# Antibody substitutions against ribosomal protein bS18

The target is small ribosomal subunit protein bS18, from the Terrabacteria group.

Target sequence: MSEQNSRPQNSERPQRSRRPQGGPRRRRKVDYIAANHIEFIDYKNTELLERFISERGKILPRRVTGTSAKNQRKVTTAIKRARIMALLPFVTED

Starting antibody Fv, each chain numbered sequentially: VH: QVQLVQSGAEVKKPGSSVKVSCKASGGNFLTQRNHWVRQAPGQGLEWIGRIIALIDLINYNQKFKGRATITADKSTSTAYMELSSLRSEDTAVYYCARTDVKIRYYLAYWGQGTLVTVSS VL: QIQLTQSPSSLSASVGDRVTITCSASSSVSSMYWYQQKPGKAPKAWIYYTSRLQSGVPSRFSGSGSGTDYTLTISSLQPEDFATYYCQQYGISKFTFGGGTKVEIK

A model of the two together, with the target as the first chain:
């Protein structure tokens, strides 16, 4: 019932659940930021941030990357700053 | 438009170092990715590394870590690649290339190439 | 790191022929990029995002593919298409090139 709010259960159980993440991905995605103990998400670290945008510059949703809601907000803020500094692109249609 | 002009050909002895320059005009030198790619005679293309000059963020092909040093001079819009401990197998044409921020995995612009010959 | 295998390594074909070059990745990639290189010249950017032609590239060129298997096709080979074609990918901050496919015109 309130299982939706119980994060540890999903973390402990292999989220091999019925729904694969990221289309052709065959493995479950994990929160890369948490798994690598990244405390500060620097807008200048374009190598890190590029993991969270598509080739066309769109910020990838959490279901694709496995990122927690908290870390998604931090990454989104850093990406938006990097766009202003011309280090990462705004979304392109073509 | 973006233009990339490289330093001239060099002949080097084994064990020495070479530093190739790539002066850029047009585009945004600071935020565009500056790449180095080499091609041995009759061979394919081999990526050496990349720098983002504004933030001094450098990635190397693991094969060249420890021997290649990529730098940039912001005041002259010039990228450099230095390769140390040269061997005959390092004889190649060395290219600089740039990606645009929007299509950042695509080497849209190429320099004319710099032939480095390593011979005893 | 991801390896790209191009085939064939070389081919000969007549003007007007349909030519297909393949590029196979050792694991799935998002897109493939292609370059044309003529002897003694620097490579030229040719195809990006798998299927988008660089400005100035003739419409007889096309790119397609997904996952691990990608192709470059020339629908009607012309004499100026004599060149070596390279595929390239970018995974985990590393650029990797295929070995090249040399296209010769009879």
């Amino acid at each position: 019932m309130s299982e939706q709010n119980s994060r540890p259960q999903n973390s402990e159980r292999p989220q091999r659940s019925r729904r694969p993440q990221g289309g052709p991905r065959r493995r479950r995605k994990v929160d890369y930021i948490a798994a690598n103990h990244i405390e500060f998400i620097d807008y200048k670290n374009t190598e890190l941030l590029e993991r969270f945008i598509s080739e066309r510059g769109k910020i990838l949703p959490r279901r694709v990357t496995g990122t927690s809601a908290k870390n998604q907000r931090k990454v989104t803020t850093a990406i938006k700053r990097a766009r202003i500094m011309a280090l990462l692109p705004f979304v392109t249609e073509d | 438009q973006v233009q990339l002009v490289q330093s001239g050909a060099e002949v080097k002895k084994p064990g020495s170092s070479v530093k190739v320059s790539c002066k850029a005009s047009g585009g945004n030198f600071l935020t565009q990715r500056n790449h180095w790619v080499r091609q041995a005679p009759g061979q394919g293309l081999e990526w050496i590394g990349r720098i983002i000059a504004l933030i001094d963020l450098i990635n190397y092909n693991q094969k060249f870590k420890g021997r290649a040093t990529i730098t940039a001079d912001k005041s002259t819009s010039t990228a450099y690649m230095e390769l140390s401990s040269l061997r005959s197998e390092d004889t190649a044409v060395y290219y600089c290339a740039r990606t645009d921020v929007k299509i950042r995995y695509y080497l849209a612009y190429w320099g004319q190439g710099t032939l480095v010959t390593v011979s005893s | 790191q991801i390896q790209l295998t191009q085939s064939p390594s070389s081919l000969s074909a007549s003007v007007g022929d349909r030519v297909t070059i393949t590029c196979s990745a050792s694991s799935s990639v998002s897109s493939m990029y292609w370059y044309q290189q003529k002897p003694g010249k620097a490579p030229k950017a040719w195809i990006y995002y798998t299927s988008r032609l660089q400005s100035g590239v003739p419409s007889r060129f096309s790119g397609s593919g997904s996952g691990t298997d990608y192709t470059l096709t020339i629908s009607s080979l012309q004499p100026e298409d004599f060149a070596t074609y390279y595929c390239q990918q970018y995974g985990i901050s590393k650029f990797t090139f295929g070995g090249g496919t040399k296209v010769e015109i009879k």

All structures and binding effects here are computed predictions, not measurements.

## Light Y33K + Y49E

Would the light Y33K + Y49E mutant be a stronger or a weaker candidate than the starting design?

Prediction: Weaker, it seems. Light Y33 hydrogen-bonds to target E55, while light Y49 rests against target E55 and R56. The mutant cannot be placed reliably on the target. Trading two aromatic rings for charges may spoil the fit to this loop, but neither substitution can be blamed alone. The starting design remains the running best.

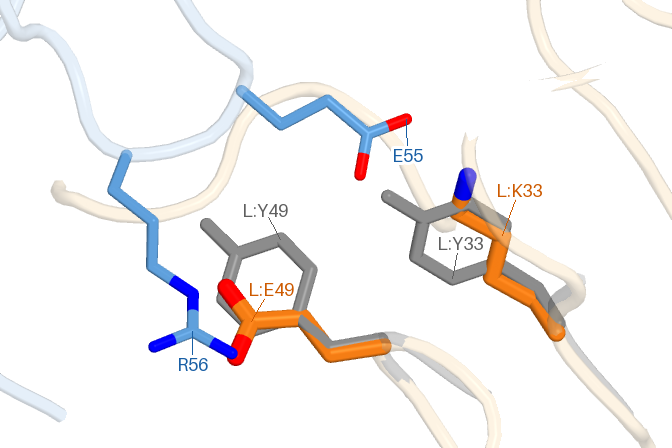
Light Y33K + Y49E overlaid on the earlier pose, with old side chains gray, new ones orange, and target E55 and R56 blue. Here and below, any dashes link polar atoms that lie close in one sampled model; the discussion ignores those that don't recur across predictions.

## Light S31Y

Would swapping the running best for the light S31Y mutant improve the binder?

Prediction: No, a setback. Light S31, in CDR-L1, hydrogen-bonds to target E55. Tyrosine leaves the binding arrangement uncertain, perhaps because its large ring fits poorly here. Serine stays.

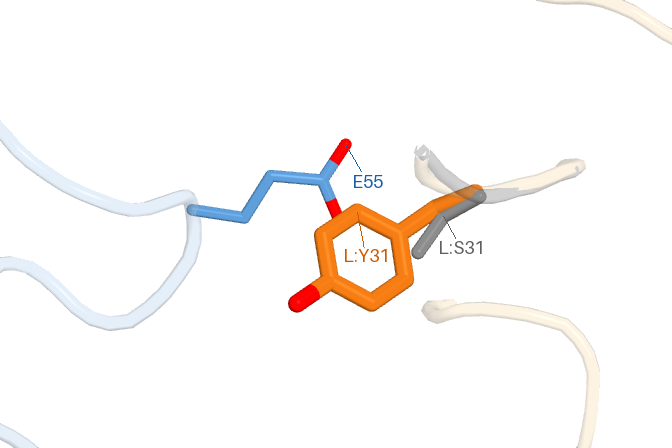
Light S31Y overlaid on the earlier pose, beside target E55.

## Heavy L57S

Does heavy L57S make the antibody a weaker binder?

Prediction: Not weaker; stronger, in fact. In CDR-H2, leucine only grazes target K44, T46 and E47, and serine just brushes T46. These faint contacts do not explain the gain, though a small polar residue may suit the polar surroundings better. The mutant becomes the running best.

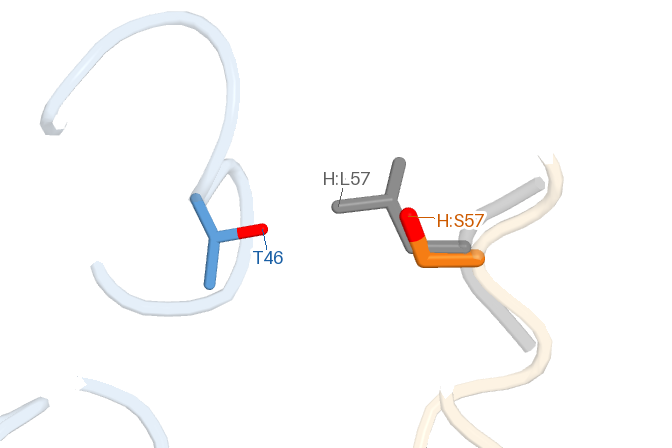
Heavy L57S near target T46, with the old binder overlaid on the new pose.

## Heavy Y105R

Does heavy Y105R affect how the antibody binds?

Prediction: It doesn't appear to. Tyrosine and arginine at this CDR-H3 position both lie against target E55, and the added positive charge forms no salt bridge. Light S30 gains a hydrogen bond to target E55 without evident benefit. The running best is unchanged.

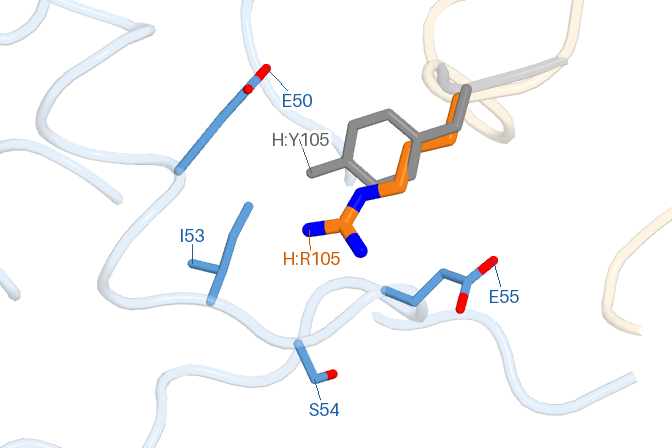
Heavy Y105R with target E50, I53, S54 and E55.

## Heavy R104I

Would the heavy R104I mutant be a stronger or a weaker candidate?

Prediction: Stronger, it seems. The CDR-H3 arginine forms a salt bridge with target E50, touches I53 and P89, and hydrogen-bonds to the E55 backbone. Isoleucine keeps only the P89 contact.

Elsewhere, heavy T31 meets target L87, and heavy Y105 gains hydrogen bonds to the backbone of target S54 and E55. Heavy V101 loses its packing with target L88 and P89, as does light Y33 with target E55. A compact hydrophobic side chain may let the loop settle more favorably, outweighing the lost salt bridge. The substitution is carried forward.

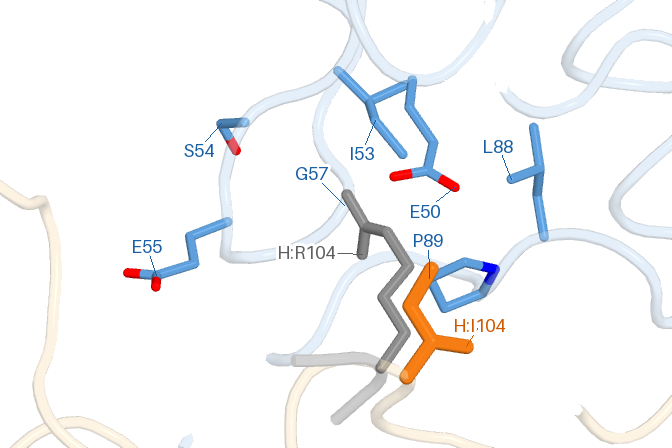
Heavy R104I among target E50, I53, S54, E55, L88 and P89.

## Light S93P

Would replacing the running best with the light S93P mutant improve binding?

Prediction: Yes, an improvement. In the running best, this CDR-L3 serine hydrogen-bonds to target E50 through both side chain and backbone. Proline sits against target E47 instead. Heavy I104 gains contact with target E50, while heavy Y105 loses its bond to the target E55 backbone. Proline may help by stiffening the loop in a suitable shape, and it is kept.

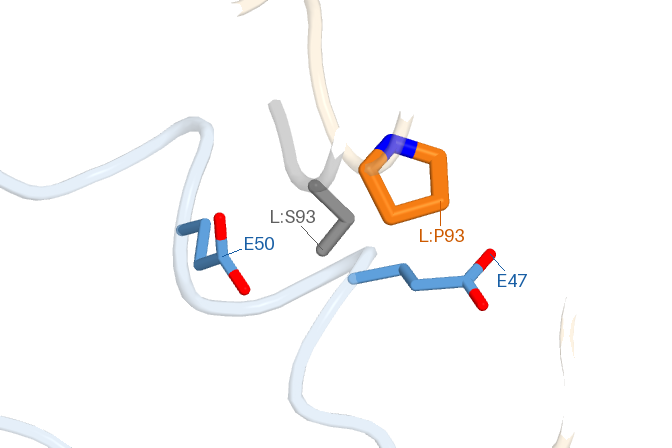
Light S93P beside target E47 and E50.

## Heavy R50K

Might heavy R50K make this a weaker binder?

Prediction: Not weaker, just equivalent. Heavy R50, in CDR-H2, forms a salt bridge with target E47, whereas lysine finds no lasting contact. Meanwhile, light R52 trades a hydrogen bond to the backbone of target D94 for a salt bridge with that residue, which may compensate. The running best keeps arginine.

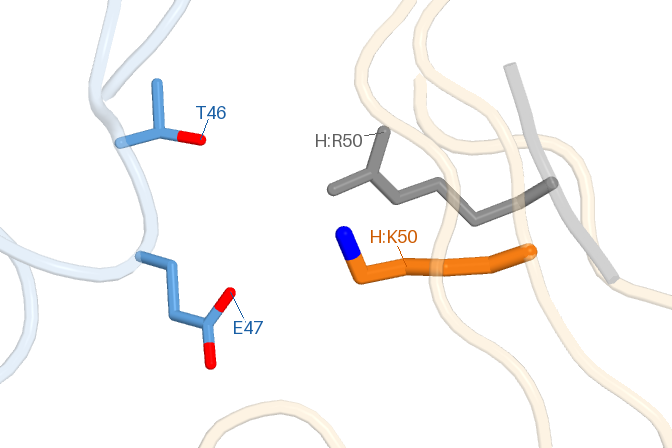
Heavy R50K near target T46 and E47.

## Light I92N

Does light I92N make a difference to binding?

Prediction: It doesn't appear to. The CDR-L3 isoleucine lies across target E47, E50 and R51. Asparagine still meets target E50 and hydrogen-bonds to the E47 backbone, while heavy Y105 loses its bond to the target S54 backbone. Gains and losses seem to balance, and isoleucine stays.

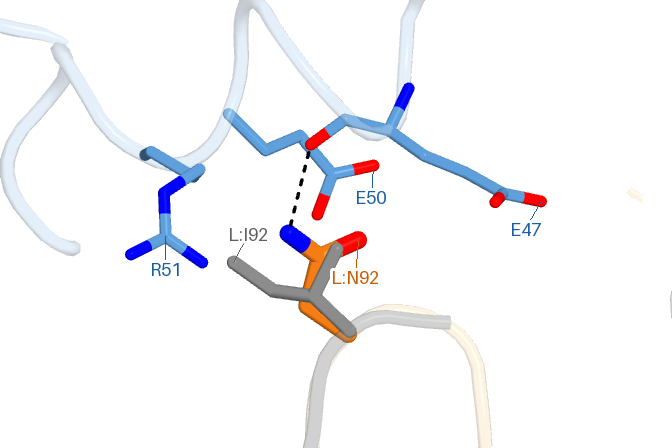
Light I92N with target E47, E50 and R51.

## Light S30I

Would light S30I give a stronger or a weaker candidate?

Prediction: Neither; it seems equivalent. Serine at this CDR-L1 position hardly reaches target E55, while isoleucine rests against it. Hydrophobic contact with a charged residue probably offers little here, and the substitution is not kept.

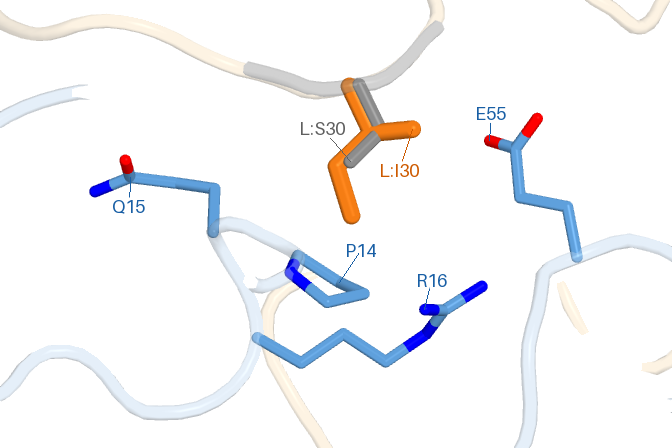
Light S30I with target P14, Q15, R16 and E55, the old binder overlaid on the new pose.

## Heavy Y105I

Would the heavy Y105I mutant improve on the running best?

Prediction: No, it's a lateral change. Isoleucine preserves tyrosine's contact with target E55 but not its hydrogen bond to the target S54 backbone. Light R52 also loses its bond to the target D94 backbone, suggesting that neither bond is essential. The running best stands.

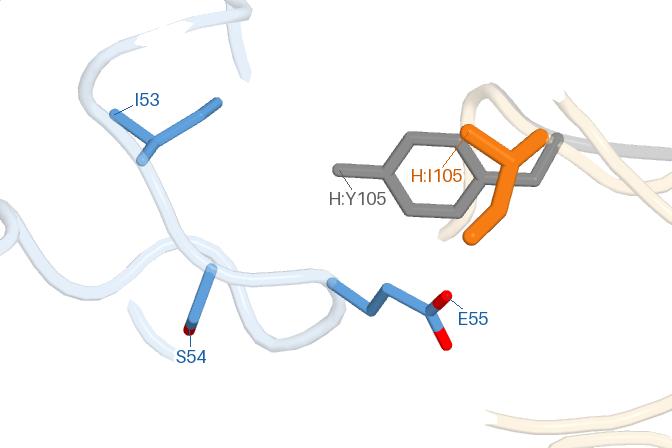
Heavy Y105I beside target I53, S54 and E55.

## Light S31H

Does light S31H weaken the binder?

Prediction: No, it comes out equivalent. Histidine leans on target E55 where serine makes a hydrogen bond. Light Y49 gains contact with target T92 and light R52 a salt bridge with target D94, while light I92 loses touch with target R51. Serine's bond thus seems replaceable, so tyrosine's setback here may reflect size or shape. Serine is retained.

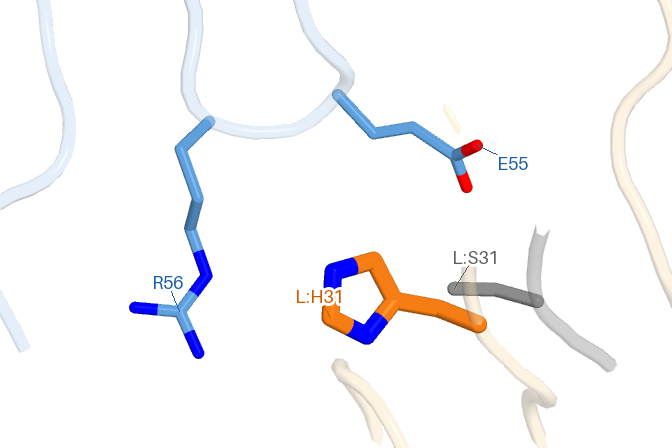
Light S31H near target E55 and R56.

## Heavy T31I + R33I

Does heavy T31I + R33I affect binding?

Prediction: It seems to: binding weakens greatly. In CDR-H1, heavy T31 nestles against target A86 and L87. Heavy R33 forms a salt bridge with target E50 and a hydrogen bond to the L87 backbone. Isoleucine side chains can make neither polar interaction, and no dependable model of the mutant complex emerges. The pair probably anchors the interface, though their separate contributions are unknown. Both substitutions are discarded.

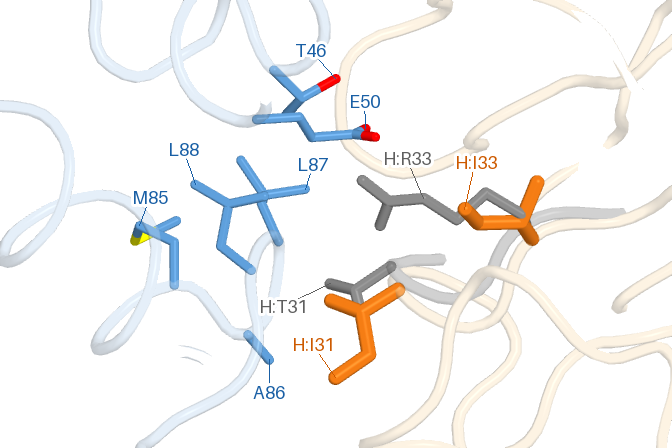
Heavy T31I + R33I overlaid on the earlier pose, with target T46, E50, M85, A86, L87 and L88.

## Heavy Y105R + light Y33W

Would the heavy Y105R + light Y33W mutant be a stronger or a weaker candidate?

Prediction: Stronger, it seems. Heavy R105 keeps tyrosine's contact with target E55 but loses the hydrogen bond to the target S54 backbone. Light W33, like the tyrosine it replaces, only skims target E55, and light P93 loses contact with target E47.

These contacts do not explain the gain. Heavy Y105R alone is neutral in an earlier background, but light Y33W is not tested alone, so the credit stays with the pair. Both enter the running best.

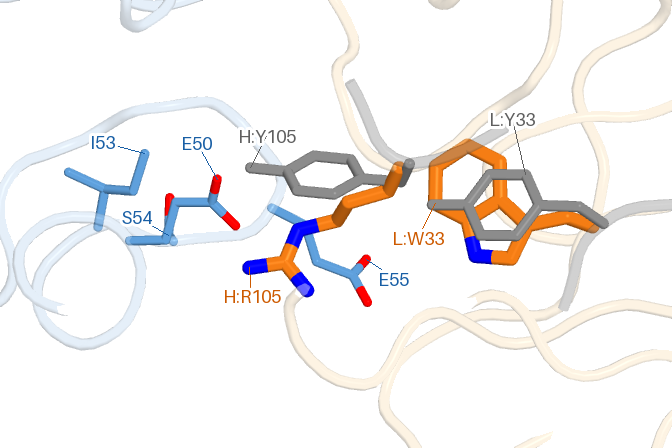
Heavy Y105R + light Y33W with target E50, I53, S54 and E55.

## Heavy I104R

Would swapping the running best for the heavy I104R mutant improve binding?

Prediction: No, a setback. Isoleucine lies against target E50 and P89. Arginine touches target L88 and P89 and hydrogen-bonds to the L87 backbone, but does not recover its former salt bridge with E50. Heavy R33 also loses its own bridge to target E50, so the two arginines may interfere with each other. Isoleucine, favored in both backgrounds, stays.

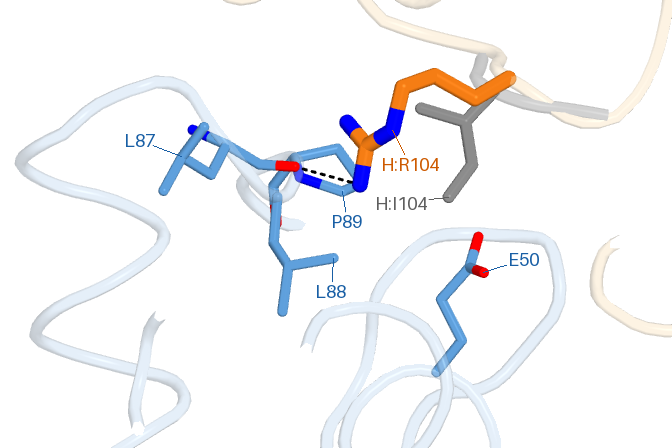
Heavy I104R among target E50, L87, L88 and P89.

## Heavy K102R

Might heavy K102R make the antibody a weaker binder?

Prediction: Not weaker, just equivalent. The CDR-H3 lysine rests on target T92, while arginine only brushes target P89 and T92. With the charge preserved, the looser contact seems to cost little. Lysine is retained.

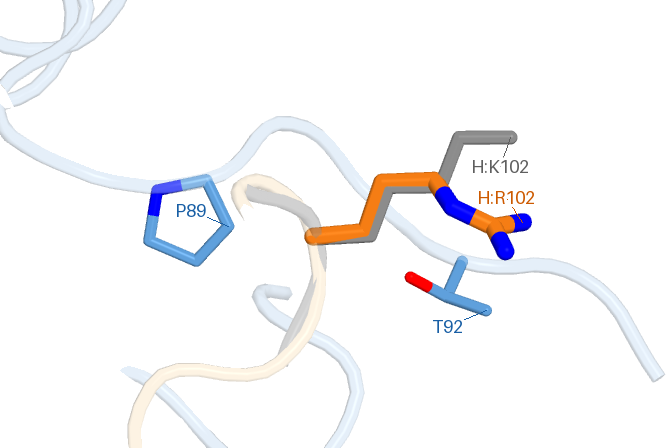
Heavy K102R near target P89 and T92.

## What the target wants from a binder

The overall best design carries heavy L57S + R104I + Y105R and light Y33W + S93P. It is predicted to be a far better binder than the start, with a confidently modelled interface.

Final sequence: VH: QVQLVQSGAEVKKPGSSVKVSCKASGGNFLTQRNHWVRQAPGQGLEWIGRIIALIDSINYNQKFKGRATITADKSTSTAYMELSSLRSEDTAVYYCARTDVKIIRYLAYWGQGTLVTVSS VL: QIQLTQSPSSLSASVGDRVTITCSASSSVSSMWWYQQKPGKAPKAWIYYTSRLQSGVPSRFSGSGSGTDYTLTISSLQPEDFATYYCQQYGIPKFTFGGGTKVEIK

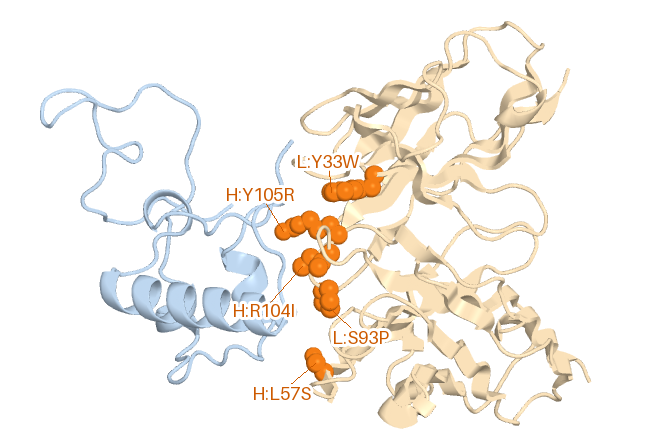
The final complex, with the target pale blue, the binder pale orange, and side chains that differ from the start as orange spheres.

The predictions favor keeping heavy T31 and R33 together: a small polar residue against target A86 and L87, and an arginine linking target E50 to the L87 backbone. They prefer hydrophobic isoleucine at heavy 104, against target E50 and P89, along with serine at heavy 57 and proline at light 93.

Around these, light Y90 hydrogen-bonds to target E50, and heavy I55 lies against target K44 and L87, though neither is varied. Heavy R50 pairs with target E47, light I92 covers target E47, E50 and R51, and heavy K102 meets target T92. Each of these three tolerates the one alternative tried.

At the target's E55 and R56 loop, the favored design keeps aromatic light Y49 and combines light W33 with heavy R105. Light 31 accepts serine or histidine.

The predictions disfavor tyrosine at light 31, arginine at heavy 104, the charged light Y33K + Y49E pair and, most strongly, replacing both heavy T31 and R33 with isoleucine.